# Nanobody variants against an SH3b domain-containing protein

The surface covered by this nanobody was a patch of β-strands and neighbouring loops on an SH3b domain-containing protein from Aurantimonadaceae. Nothing was measured at the bench: all structures and effects on binding were computed.

Target sequence: MIRSLILCAATLAALATPATAAEVCGLDPNGDNYLAVREGPGSRFPELTRLGPSTYVDIIDVNASSTWFRVVAEGEPTGWVSARYTCR

Starting nanobody (VHH, 120 residues): QVQLVESGGGLVQAGGSLRLSCAASGFSISNYTVGWYRQAPGKQRELVAALAQFDFAGYADFVEGRFTISRGNAKNTVYLQMNSLSVEDTAVYYCATIDLGEDDDEYAYWGQGTQVTVSS

Predicted structure:
Amino acid sequence: MIRSLILCAATLAALATPATAAEVCGLDPNGDNYLAVREGPGSRFPELTRLGPSTYVDIIDVNASSTWFRVVAEGEPTGWVSARYTCR
Amino acid sequence: QVQLVESGGGLVQAGGSLRLSCAASGFSISNYTVGWYRQAPGKQRELVAALAQFDFAGYADFVEGRFTISRGNAKNTVYLQMNSLSVEDTAVYYCATIDLGEDDDEYAYWGQGTQVTVSS
Repeated sequence: MIRSLILCAATLAALATPATAAEVCGLDPNGDNYLAVREGPGSRFPELTRLGPSTYVDIIDVNASSTWFRVVAEGEPTGWVSARYTCR
Repeated sequence: QVQLVESGGGLVQAGGSLRLSCAASGFSISNYTVGWYRQAPGKQRELVAALAQFDFAGYADFVEGRFTISRGNAKNTVYLQMNSLSVEDTAVYYCATIDLGEDDDEYAYWGQGTQVTVSS
């Protein structure tokens, strides 16, 4: 057998999906002045935390109907937010 | 006045391809989610694909990588490229926007639909 498989450790360069930086926007300051972060993509899913206006998030996933984004915010659990309240 | 107009439907042989277009007026598609839905006779309307701002795209499971949603911002048009079509894809295809509505789960405006018929 003549082929050593050189395990070049594939350092898995994770092909980073490009995260998209955005911020929370469009909230009603006279109503619910926060964006709920939920366990799943829908208003029926339990709320994990709340983000205030202008909170920076990284968008890392989208649901099938493209109505909810999965986001990462510093110091917060990762979860799903309504896409309509995200701006660049 | 918000309008969505579908085109590109027609008769195609199984295994073939079609490209659907959804021309939008009254809003900029770059700022809103626009989706493709379909309805076969006697069935409920179902999601096919949707394109959010920042170019995130979602697909229904039955698409299985055969369709691609995209946008042409200069033409204010959303496209659905459909490849490897089968008879189960026969339906009226509608485009719709859901970011213009008052609720994140509601569709605000729908196009008139374009018929896709896949013959075996």

Numbering is sequential along each chain and follows no antibody scheme. Each variant carried one binder mutation and was compared with the incumbent, the best design up to that point.

## The acidic stretch of CDR3

The starting design had no reliable pose on the target, so its residues had no assignable contacts. D103P replaced a CDR3 aspartate with proline, after which the target was predicted to be bound about as well as by the incumbent. The proline found no lasting partner, and restricting the backbone here brought no apparent benefit.

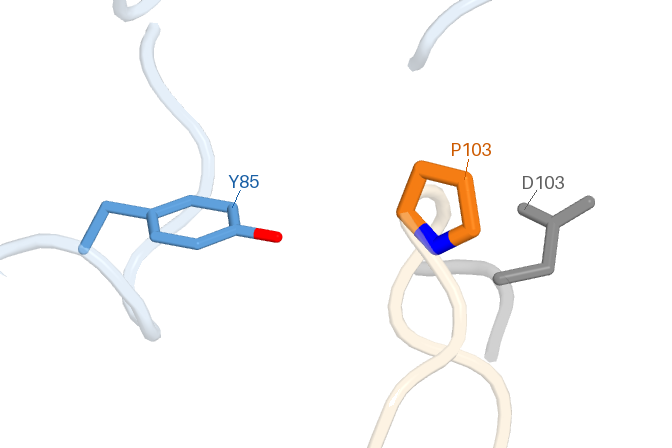
D103P near target Y85, with the old binder overlaid on the new pose, the old side chain gray, the new one orange and the target residue blue. The close-ups each come from a single predicted structure, whose polar contacts are dashed; a bond that most other predictions lack is treated as absent in the text.

With E102Y, which exchanged the adjacent acid for an aromatic ring, the binder was expected to bind much as before. Y102 lay against target Y85 and made a backbone hydrogen bond with it, without any net gain.

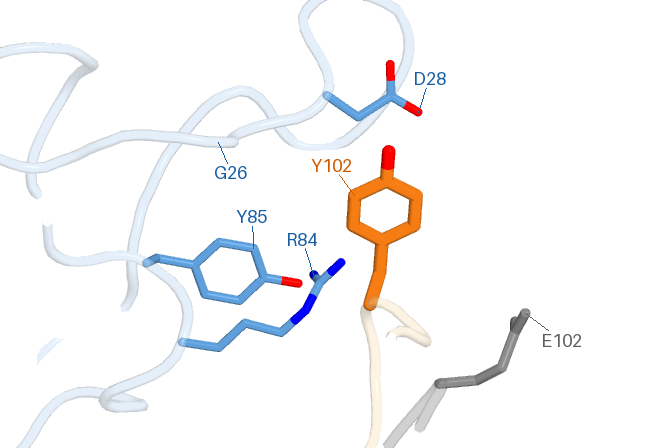
E102Y, with the old binder overlaid on the new pose, beside target G26, D28, R84 and Y85.

## Along CDR2

Q53T shortened a polar CDR2 side chain, yielding a binder modelled to grip about as firmly as the incumbent. The threonine only grazed target F69 and T86.

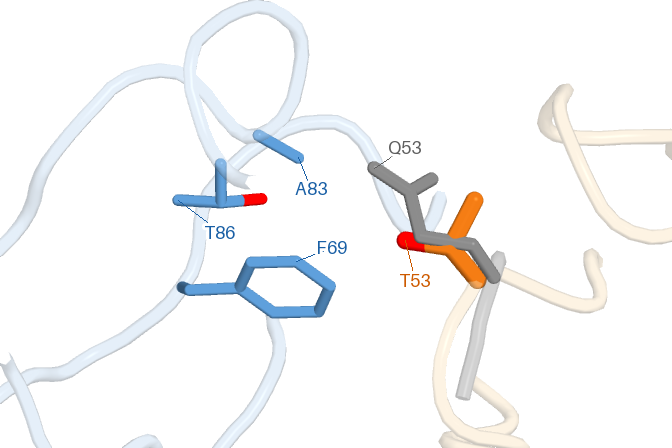
Q53T with target F69, A83 and T86.

F54N put a small amide in place of the next residue's aromatic ring. According to the prediction, this variant bound worse than the incumbent. It too lacked a reliable pose, so the loss of hydrophobic surface is only a plausible cause.

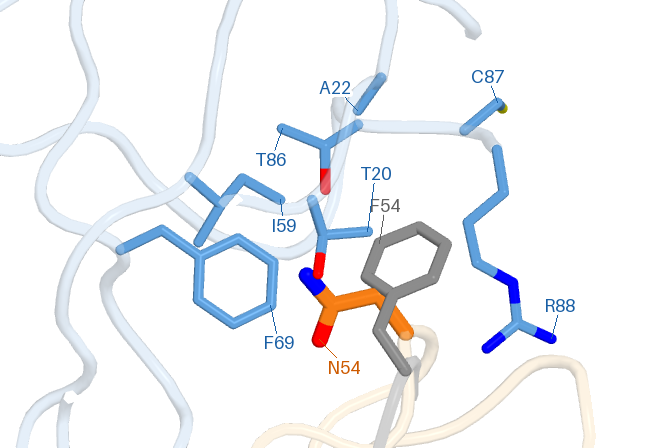
F54N with target T20, A22, I59, F69 and T86 to R88.

G58F added a large side chain where CDR2 had none. Following this mutation, the complex showed impaired binding in the model. No pose settled; the ring may have been hard to accommodate.

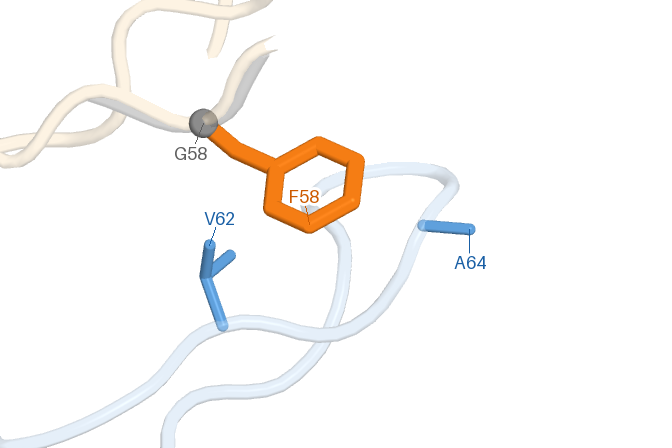
G58F, with the old binder overlaid on the new pose, near target V62 and A64.

A50H replaced a methyl group with an imidazole-bearing side chain at the start of CDR2. The target was predicted to be bound about as well as before. The histidine rested on target S65 and S66 and hydrogen-bonded to S66 and the A64 backbone, to no evident advantage.

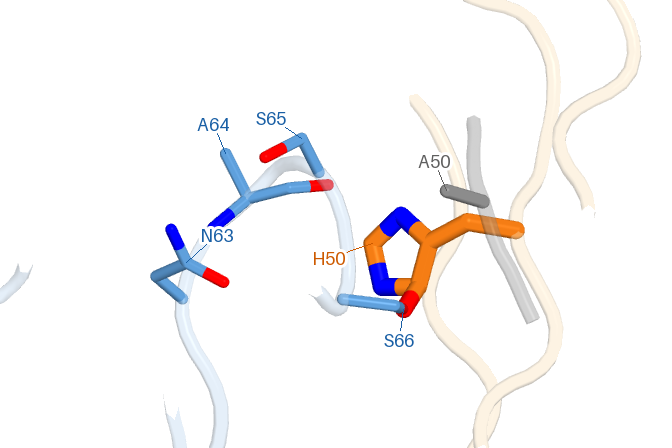
A50H with target N63, A64, S65 and S66.

With G58N, a polar replacement for the glycine, the binder was expected to bind with much the same avidity. N58 lay against target A64 and hydrogen-bonded to S66 and the backbone of N63 and A64. Such bonds may only have repaid the cost of displacing water. The starting design remained the incumbent.

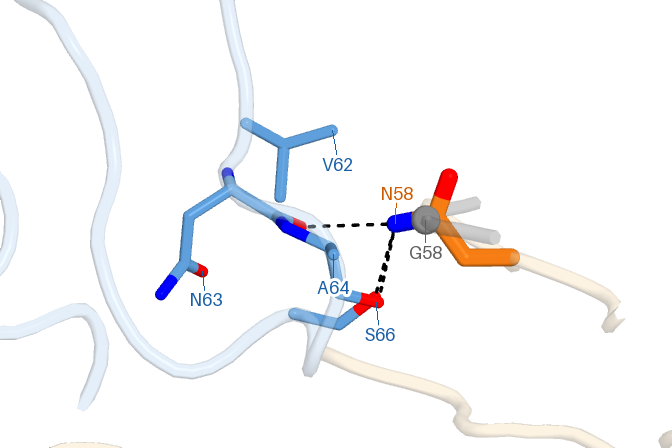
G58N with target V62, N63, A64 and S66.

F56W enlarged a CDR2 phenyl ring to an indole. It yielded a binder predicted to grip far more firmly, and this became the incumbent. In a now well-defined pose, W56 covered target P18 and the strand residues I59, I60, D61, V62 and F69, and hydrogen-bonded to T20. The indole probably suited this largely hydrophobic patch because it offers a broader face and an NH donor that phenylalanine lacks.

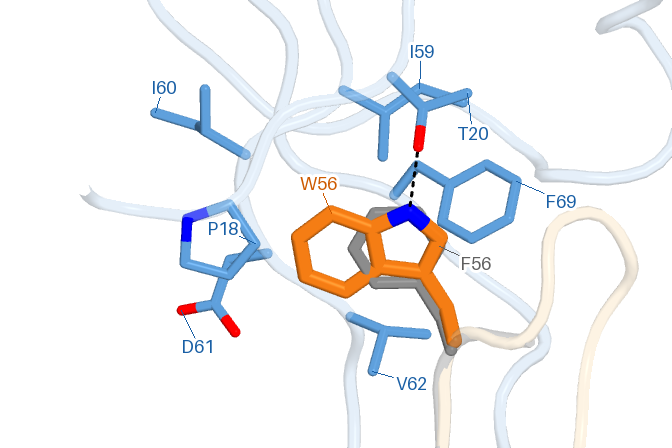
F56W with target P18, T20, I59 to V62 and F69.

In that background, Q53F replaced a glutamine that lay on target F69 and hydrogen-bonded to T86 and the A83 backbone. According to the prediction, the variant bound worse than the incumbent. F53 touched only A83, and binder W56 lost its contact with target P18. The ring's inability to make the amide's hydrogen bonds was a likely cause.

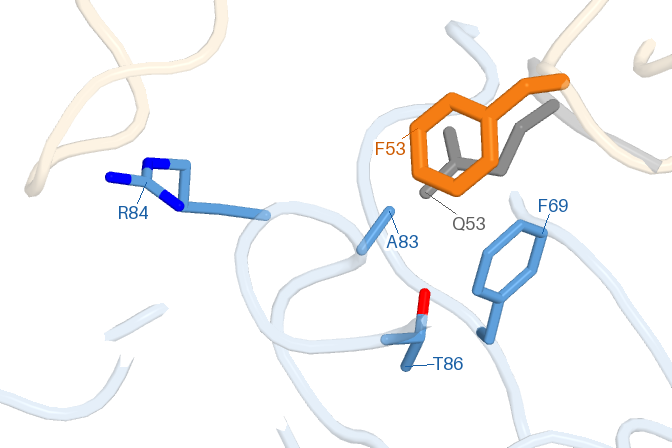
Q53F with target F69, A83, R84 and T86.

A52L enlarged an alanine tucked against target S66 and F69. The modelled complex showed severely impaired binding. The pose was no longer dependable, suggesting that there was room for a methyl group but not for leucine.

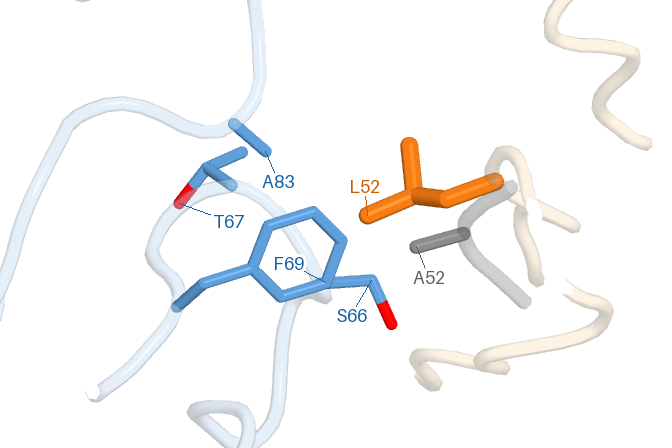
A52L with target S66, T67, F69 and A83.

## CDR3 and CDR2 across the site

D103E lengthened a CDR3 aspartate that just brushed target Y85 in the incumbent. Following this mutation, the target was predicted to be bound about equally well. The glutamate made no persistent contact, as one might expect at the margin of an interface.

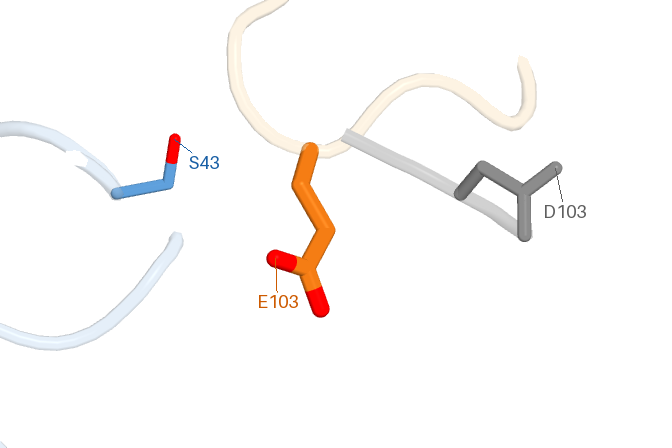
D103E, with the old binder overlaid on the new pose, near target S43.

F54W enlarged the CDR2 ring that sat among target T20, A22, I59, F69, T86, C87 and R88. With it, the binder was expected to bind far less avidly. No reliable pose remained. Since asparagine had also fared worse, albeit in the starting background, this site seemed to need a hydrophobic group of about phenylalanine's size and shape.

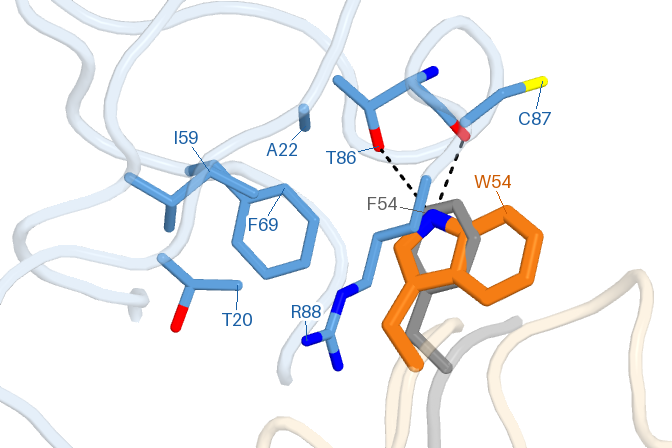
F54W with target T20, A22, I59, F69 and T86 to R88.

I98T made a CDR3 residue that skimmed target T67 smaller and more polar. The resulting binder was modelled to grip about as firmly as the incumbent. Threonine kept the same glancing contact, so little seemed to depend on the isoleucine.

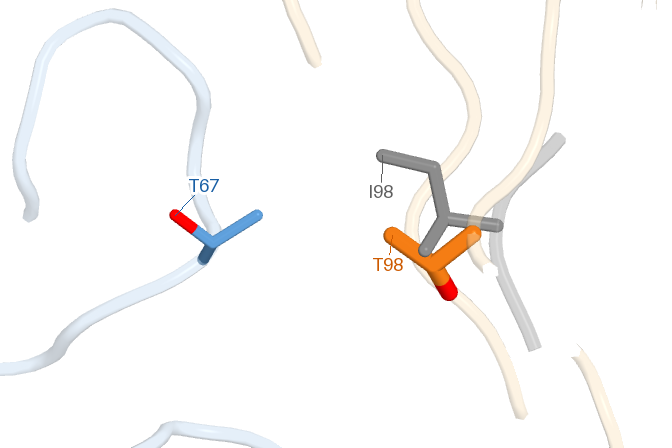
I98T with target T67.

D103Y put a phenol ring in place of the aspartate that brushed target Y85. According to the prediction, this variant bound much like the incumbent. Y103 merely grazed target W68. With proline, glutamate and tyrosine all tolerated, this side chain probably contributed little.

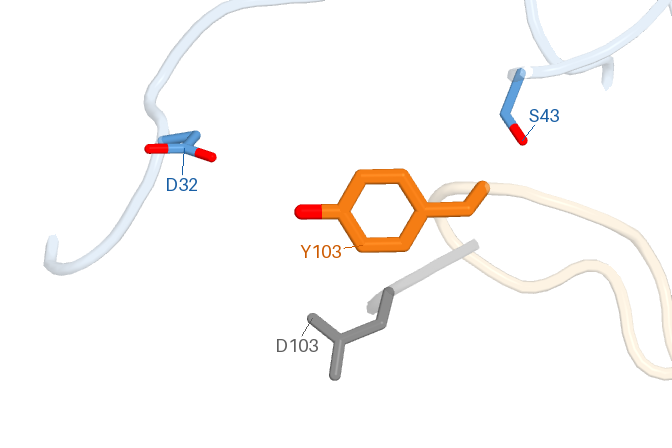
D103Y, with the old binder overlaid on the new pose, near target D32 and S43.

Y107F removed the hydroxyl from a CDR3 tyrosine with no stable target contact. The complex showed improved binding in the model, and the mutation was carried forward alongside F56W. F107 lightly touched target S65 and T67. A less polar ring may have settled more easily beside that loop, though such faint contacts are an incomplete explanation.

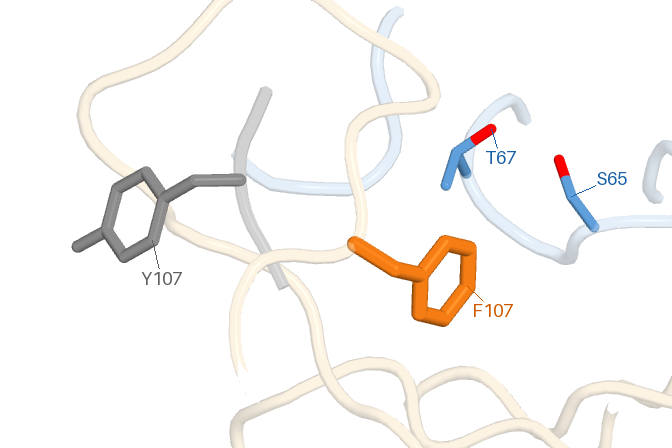
Y107F, with the old binder overlaid on the new pose, beside target S65 and T67.

## The flanks of CDR2, and CDR1

A50Q lengthened a CDR2 alanine that rested on target S65 and made a backbone hydrogen bond with S66. The target was then predicted to be bound far worse than by the incumbent, and the pose became uncertain. Glutamine may have disrupted the close approach to this loop. Size alone cannot be assumed to explain it, because histidine had been neutral here, although in a design with no settled pose to lose.

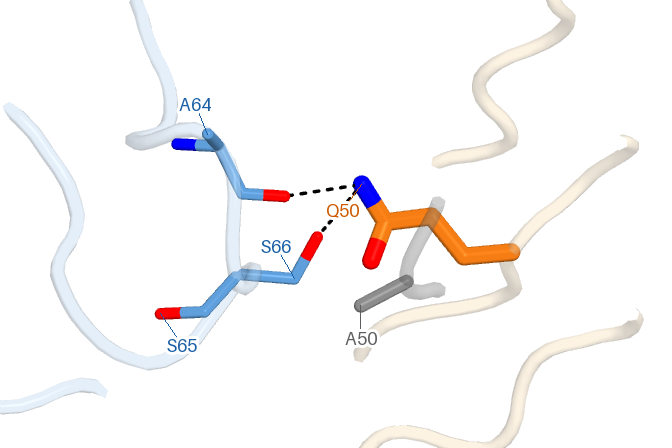
A50Q with target A64, S65 and S66.

A57Y enlarged a CDR2 alanine in marginal contact with target V62 and S66. With it, the binder was expected to bind less avidly. The tyrosine touched the same residues just as lightly, so the contacts did not explain the loss.

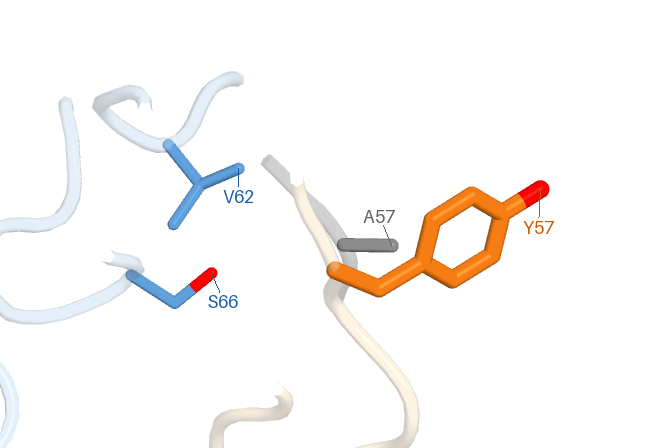
A57Y with target V62 and S66.

Y32R placed a positive charge in CDR1, replacing a tyrosine that had no consistent contact with the target. It yielded a binder predicted to grip more firmly than the incumbent, and it was kept. The arginine had no lasting partner either. An effect on loop shape or long-range electrostatics is possible, but the contacts gave no answer.

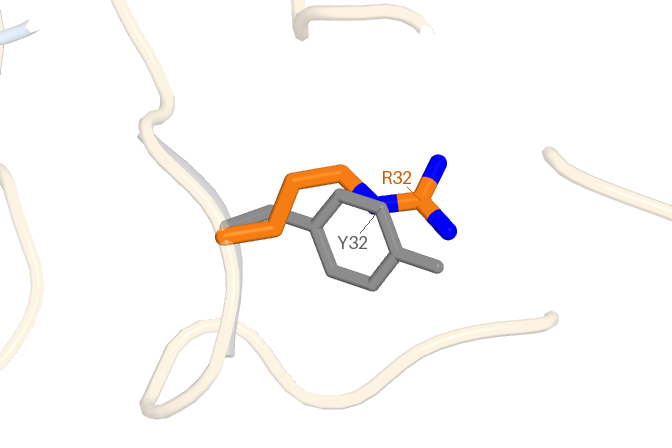
Y32R, with no target residue near enough to be drawn.

## The whole interface

The best design combined Y32R, F56W and Y107F. It was predicted to bind far better than the start, with a confidently modelled interface.

Final sequence: QVQLVESGGGLVQAGGSLRLSCAASGFSISNRTVGWYRQAPGKQRELVAALAQFDWAGYADFVEGRFTISRGNAKNTVYLQMNSLSVEDTAVYYCATIDLGEDDDEFAYWGQGTQVTVSS

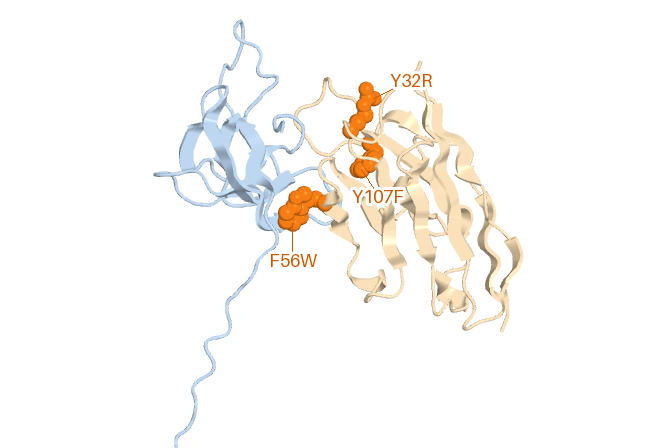
The final complex, with the target pale blue, the binder pale orange and the side chains changed by Y32R, F56W and Y107F as orange spheres.

The predictions favor a binder anchored by two CDR2 aromatics on the target's strands: phenylalanine at 54 and tryptophan at 56, both against target I59 and F69, with W56 also hydrogen-bonding to T20. Beside them, binder position 53 suits a polar side chain such as glutamine, able to bond to target T86 and the A83 backbone. Small residues are favored where CDR2 approaches target S66, namely alanine at 50, 52 and 57 and glycine at 58, although histidine at 50 and asparagine at 58 were tolerated in the starting design.

Around this core, binder T33, framework L47, D105 and F107 meet the target loop from A64 to T67, with phenylalanine preferred to tyrosine at 107. Binder D99, L100 and E102 make backbone hydrogen bonds with target R84, and binder D104 bonds to target S43; most of these positions were never varied. Arginine is favored over tyrosine at binder position 32 for unclear reasons, while 98 and 103 appear permissive.

The predictions argue against asparagine or tryptophan at 54, phenylalanine at 53 or 58, and tyrosine at 57. They also argue strongly against leucine at 52 and glutamine at 50, where alanines already sit close against the target.